Scientist: The target is the zinc finger PHD-type domain-containing protein from Ignisphaera aggregans, possibly one domain of it: MELKSLCVICGKHVSDEEIVKCSVCGASMHKSCARDESLLDSEENYLCPYDAMLAALDWFDAIVTTYVSTLDENQKNDILSRLKAYVELLTK
The starting design is a 77-residue minibinder: SEFAERVRRNLFLHASVLLWDRGRPDAAVEMAADQVRRLDAEGLRSAKRFFERAGTPRQLLLLEIIRRAAEQVAREQ
Everything said here about structure, contacts and binding is inferred from computed models, and no experiment has tested any of it. The first mutant carries Met31→His, in the binder's helix 2. What does that replacement do?

Colleague: Predicted affinity decreases, so the starting design remains the running best. Met31 packs against the target's Asn45 in the starting model. His31 has no position the model is sure of, so the contacts can't say much about why. What can be said is that a flexible, nonpolar side chain with a defined place gives way to a polar ring without one.

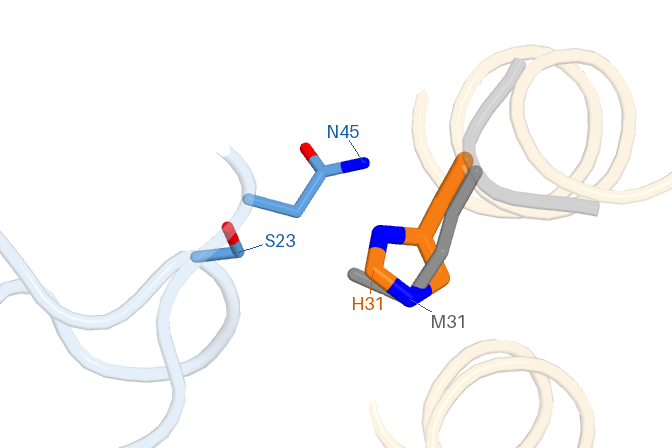
Met31→His, with the old side chain in gray, the new one in orange and the target's Ser23 and Asn45 in blue. Here and below, any dashes link polar atoms that lie close in one sampled model; the text follows the consensus of the predictions, so the two can differ.

Scientist: Also in helix 2, Asp34→Ser. What does Asp34 do at the interface, and how does the mutant fare?

Colleague: This one is more likely to bind, by the model, and it becomes the running best. Asp34 hydrogen-bonds to the target's Asn45, but it also sits close to Glu44, another negative charge. Ser34 keeps the hydrogen bond to Asn45 and carries no charge. Relief from that repulsion is the probable reason.

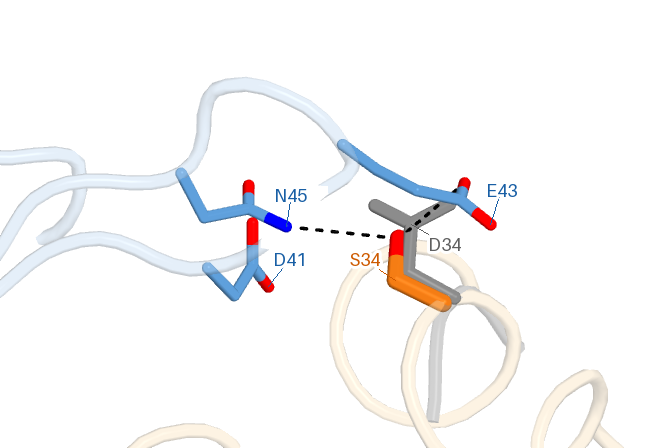
Asp34→Ser beside the target's Asp41, Glu43 and Asn45.

Scientist: Now two replacements together: Leu11→Arg in helix 1 and Thr56→Ser in the loop before helix 4.

Colleague: Predicted affinity decreases sharply, and the running best stays as it was. Leu11 packs on the target's Leu47, Ala55 and Ala56, a nonpolar patch, while Thr56 packs on Thr65. Neither new side chain is placed with confidence. A charged Arg facing that patch is a plausible cause, but with two changes made at once the drop can't be assigned to either.

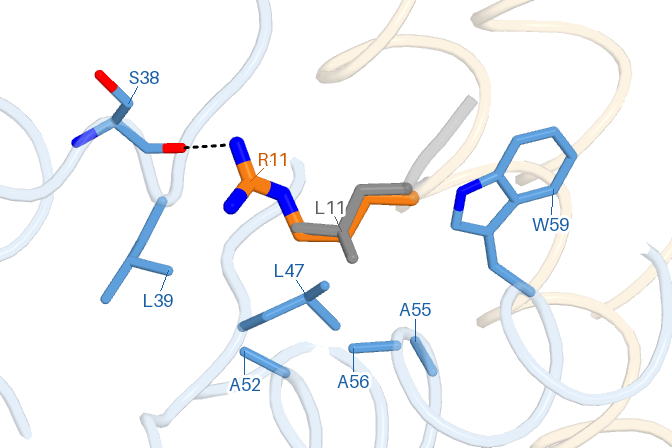
Leu11→Arg, with the target's Ser38, Leu39, Leu47, Ala52, Ala55, Ala56 and Trp59.

Scientist: Near the start of helix 1, Val7→Phe. Val7 lies against the target's Trp59. Does an aromatic ring there change anything?

Colleague: Hardly: predicted affinity is about level, and Val7 stays in the running best. Phe7 still packs on Trp59, so one nonpolar contact replaces another. Elsewhere the model gains a hydrogen bond from Ser34 to the target's Asp41, but loses those from His14 to Asp58 and from Gln59 to Thr66, along with Ala54's packing on Thr66. Those shifts may roughly cancel.

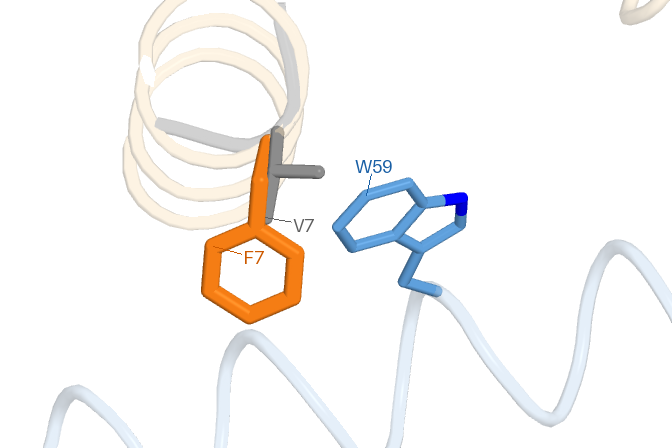
Val7→Phe against the target's Trp59.

Scientist: Arg24→Tyr, in the loop after helix 1?

Colleague: No real change in predicted affinity, and the mutant isn't carried forward. Arg24 only grazes the target's Ser23 and Val24, and Tyr24 makes no steady contact at all. With so little contact to lose, a flat result is unsurprising.

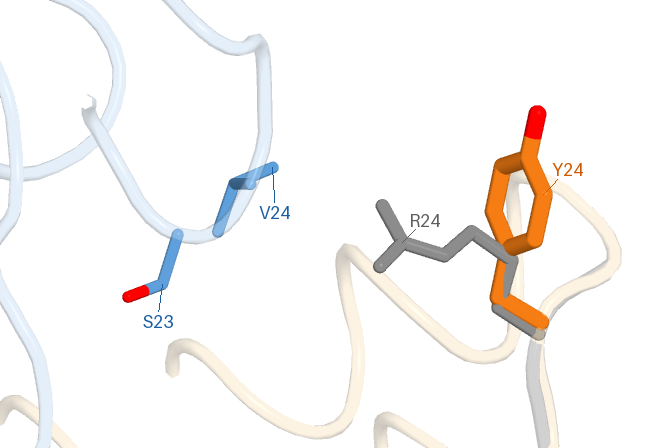
Arg24→Tyr near the target's Ser23 and Val24.

Scientist: Another pair: Val17→Arg in helix 1 and Glu30→Arg in helix 2.

Colleague: The mutant is more likely to bind, by the model, and both replacements enter the running best. Val17 makes only marginal contact with the target's Asp58; Arg17 packs on it and forms a salt bridge. Residue 30 has no steady target contact before or after. Two more salt bridges appear, Arg22 with Asp51 and Arg58 with Asp61, while Leu18 loses its packing on Val24 and Asp51, and Arg22 its packing on Cys25. Positive charge meeting an acidic surface is the likely benefit, though the pair is never separated, so Arg17 can't be given sole credit.

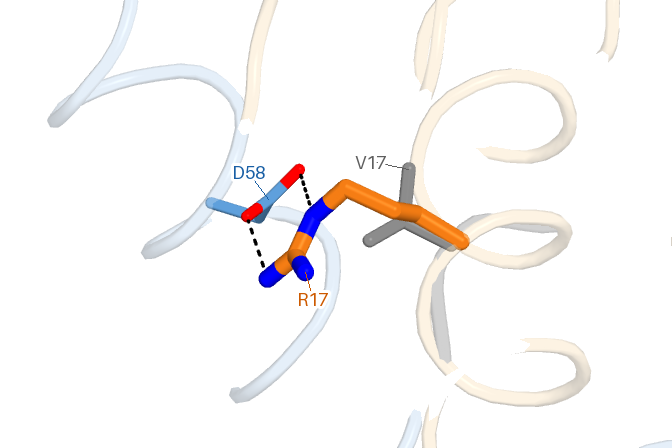
Val17→Arg beside the target's Asp58.

Scientist: Leu11→Gln, together with Ala54→Leu in helix 3?

Colleague: Predicted affinity decreases, and the running best is kept. Gln11 holds on to the target's Leu47 but loses Ala55 and Ala56. Leu54 does pack on Thr66, which Ala54 barely reaches. Phe12 also loses Leu39, and Ser34 its hydrogen bond to Glu43. A polar side chain on a nonpolar patch may be what costs, but again the two replacements come as a pair.

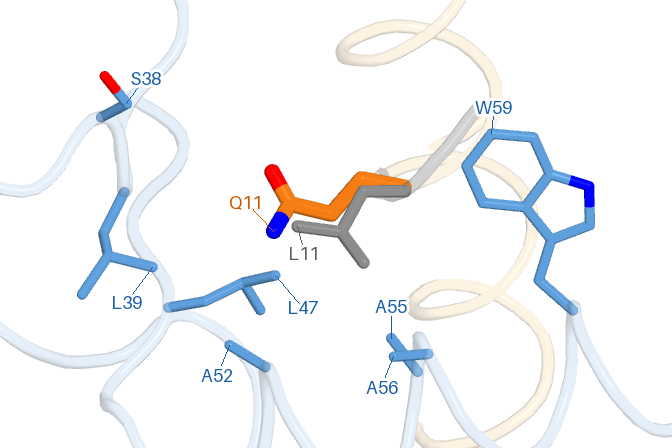
Leu11→Gln, with the target's Ser38, Leu39, Leu47, Ala52, Ala55, Ala56 and Trp59.

Scientist: Lys48→Met, in helix 3. Does Lys48 reach the target at all?

Colleague: Not steadily, and neither does Met48, yet this mutant is less likely to bind, by the model, so Lys48 stays. The one difference at the interface is that Ser34's hydrogen bond moves from the target's Glu43 to Asp41. That doesn't explain the drop.

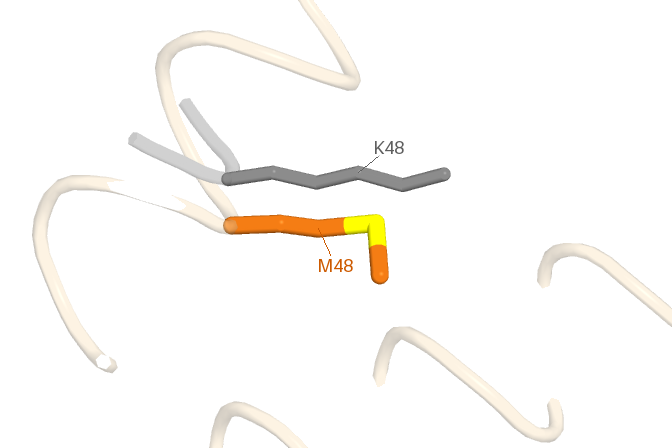
Lys48→Met, a position with no target residue close enough to be drawn.

Scientist: Next, Arg17→Val together with Ser34→Asp, which puts the starting residues back at both positions.

Colleague: Predicted affinity decreases, and the running best is unchanged. Val17 has no steady contact, so the salt bridge with the target's Asp58 is gone. Asp34 keeps Asn45 but now sits near Glu43 with the same charge. Arg22 loses its salt bridge with Asp51, His14 its hydrogen bond to Asp58, and Met31 its packing on Asn45; Leu18 and Arg22 regain some packing. Both replacements make the binder more negative against acidic residues, which fits the result without dividing the blame.

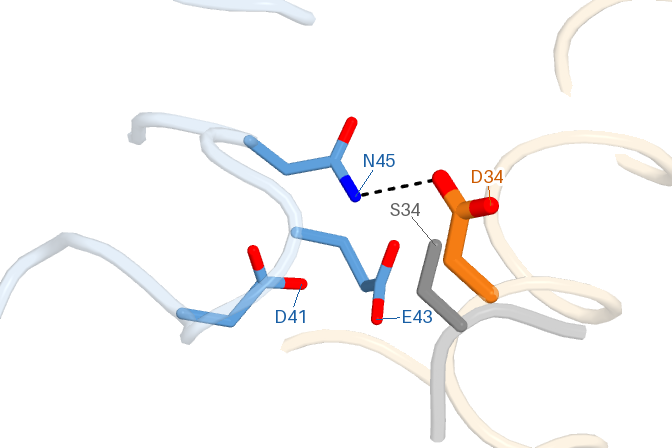
Ser34→Asp, with the target's Asp41, Glu43 and Asn45.

Scientist: Phe51→Tyr, in helix 3?

Colleague: More likely to bind, by the model, and Tyr51 joins the running best. The contacts don't show why: Phe51 only just touches the target's Ala62, and Tyr51 does the same.

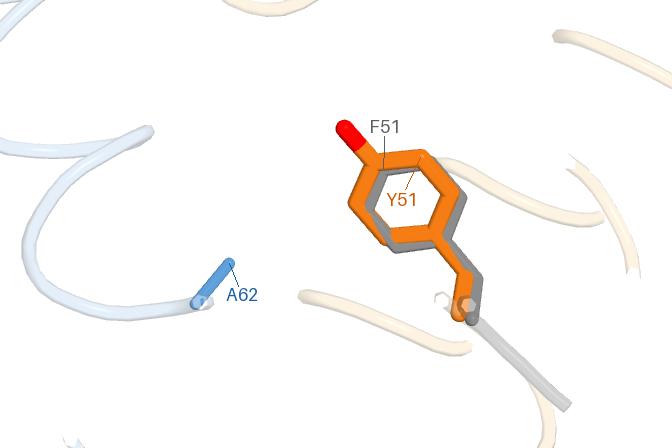
Phe51→Tyr near the target's Ala62.

Scientist: What about Ser34→Asp by itself?

Colleague: It lowers predicted affinity even alone, so Ser34 stays. Asp34 still bonds to the target's Asn45, but lies close to two like charges, Asp41 and Glu43. The salt bridge between the binder's Arg37 and Glu43 disappears too. Repulsion is the natural reading, and it agrees with the gain seen when Asp34 is first replaced.

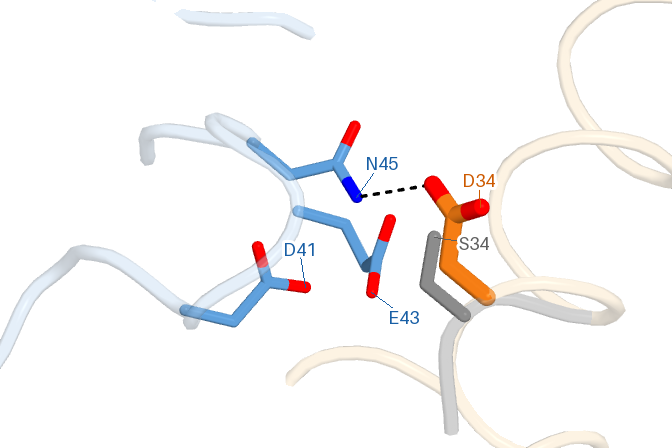
Ser34→Asp on its own, beside the target's Asp41, Glu43 and Asn45.

Scientist: Leu19→Asn, in helix 1. Leu19 packs on the target's Val24; can a polar residue serve there?

Colleague: Less well, it seems: predicted affinity decreases, and Leu19 remains. Asn19 still touches Val24, and its side chain gains a hydrogen bond to the backbone of Ser23. Arg58 picks up a salt bridge with Asp58, while Phe12 loses Leu39 and Ser34 loses its bond to Glu43. Giving up nonpolar surface beside Val24 may outweigh the new polar contacts.

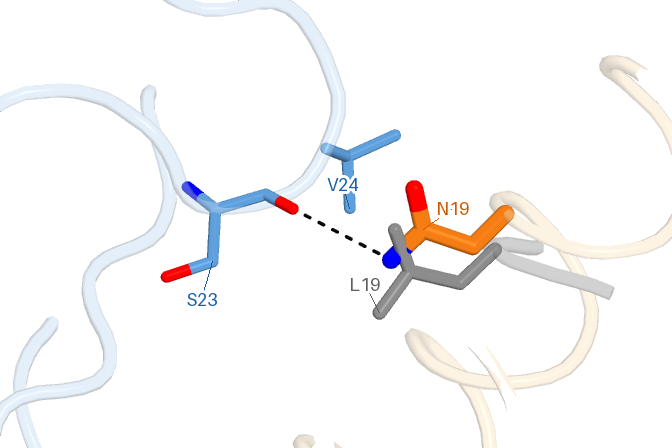
Leu19→Asn, with the target's Ser23 and Val24.

Scientist: Arg17→Val with Ser34→Asp again, this time in the running best that has Tyr51?

Colleague: Predicted affinity falls a long way, and the pair is left out. Val17 barely touches the target's Asp58, Asp34 again sits near Glu43, and the salt bridges from Arg17 to Asp58 and from Arg37 to Glu43 are both lost. The fall is larger than for Ser34→Asp alone in this same background, which suggests that losing Arg17 adds a cost of its own.

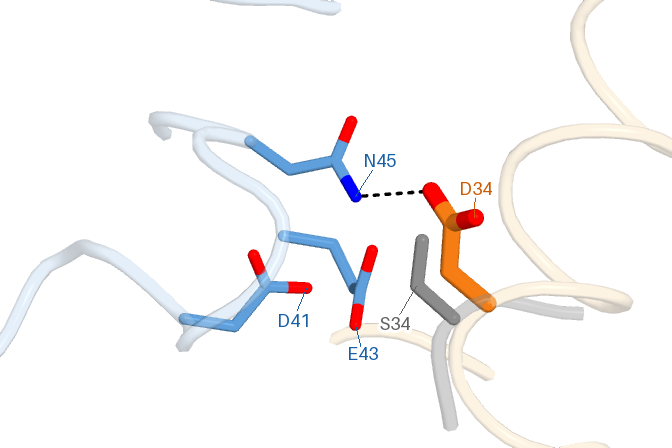
Ser34→Asp from the paired mutant, with the target's Asp41, Glu43 and Asn45.

Scientist: Phe50→Tyr, in helix 3. Phe50 packs on the target's Ala62, Ile63, Thr66 and Tyr67.

Colleague: Predicted affinity is essentially unchanged, and Phe50 is kept. Tyr50 retains only the packing on Tyr67. It is still an aromatic ring against an aromatic ring, which may be enough to hold the prediction level.

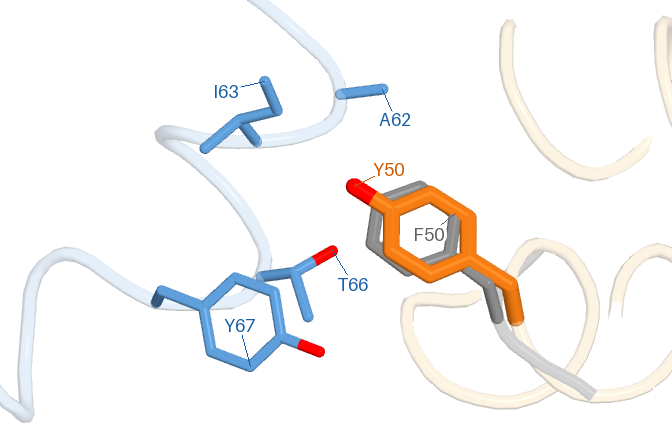
Phe50→Tyr, with the target's Ala62, Ile63, Thr66 and Tyr67.

Scientist: Arg37→Asn, in helix 2?

Colleague: This mutant is less likely to bind, by the model, and the running best stands. Arg37 forms a salt bridge with the target's Glu43; Asn37 makes no steady contact, and Ser34 loses its hydrogen bond to Glu43 as well. An uncharged side chain can't replace that charge pairing, the probable source of the drop.

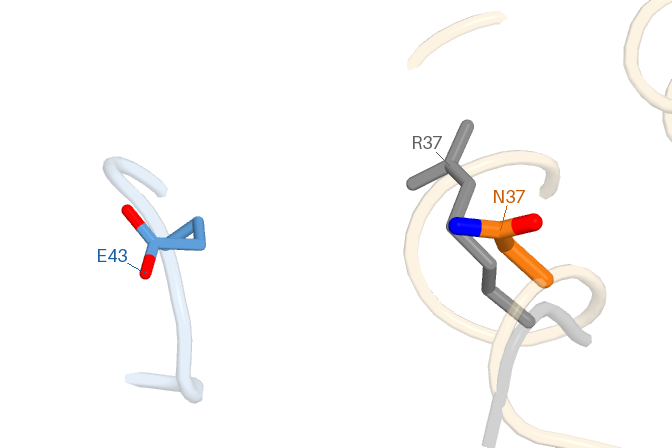
Arg37→Asn near the target's Glu43.

Scientist: And Arg24→Ala with Met31→Val?

Colleague: Predicted affinity decreases, so neither is adopted. Ala24 gives up a contact that was marginal anyway. Val31 hardly reaches the target's Asn45, where Met31 packs, and Ser34's hydrogen bond shifts from Glu43 to Asp41. The shorter side chain at 31 is the likelier cause, though the pair isn't separated.

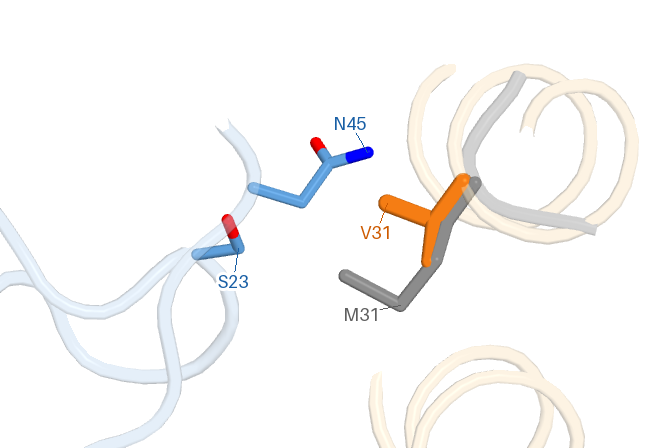
Met31→Val, with the target's Ser23 and Asn45.

Scientist: So which design stands at the end?

Colleague: The one carrying Asp34→Ser, Val17→Arg, Glu30→Arg and Phe51→Tyr, with a predicted affinity far above the starting design's: SEFAERVRRNLFLHASRLLWDRGRPDAAVRMAASQVRRLDAEGLRSAKRFYERAGTPRQLLLLEIIRRAAEQVAREQ

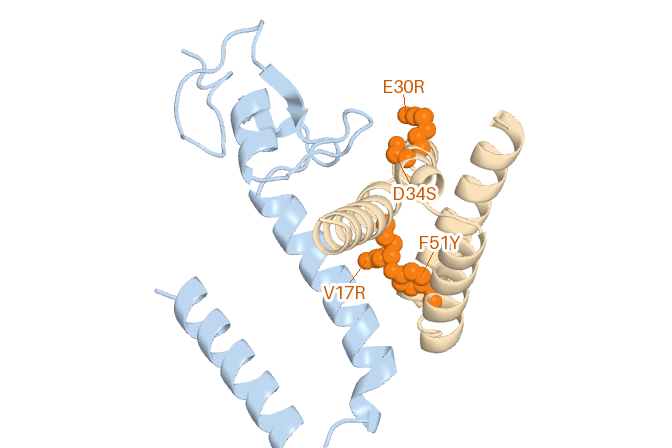
The whole final complex, with the target in pale blue, the binder in pale orange and the side chains that differ from the start as orange spheres.

Scientist: What does this target want from a binder, then?

Colleague: The predictions favor a nonpolar face on helix 1 flanked by positive charge. Leu11 covers the target's Leu47, Ala55 and Ala56, and both mutants with a polar or charged residue there do worse, though each carries a second replacement. Leu19 suits Val24 better than Asn does. Phe12, never varied, packs across Leu39 to Leu47. At position 7, Val and Phe serve equally well against Trp59.

Around that face the target is acidic. Arg17 beside Asp58 and Arg37 beside Glu43 look valuable, the second more securely, because it is tested alone. Position 34 wants a small, uncharged residue that can hydrogen-bond, such as Ser; Asp is the thing to avoid there. Met31 is preferred to His and, less certainly, to Val. At position 50, either aromatic ring will do.

Some preferences remain unexplained. Tyr51 and Lys48 are both favored, yet neither makes a contact that accounts for it.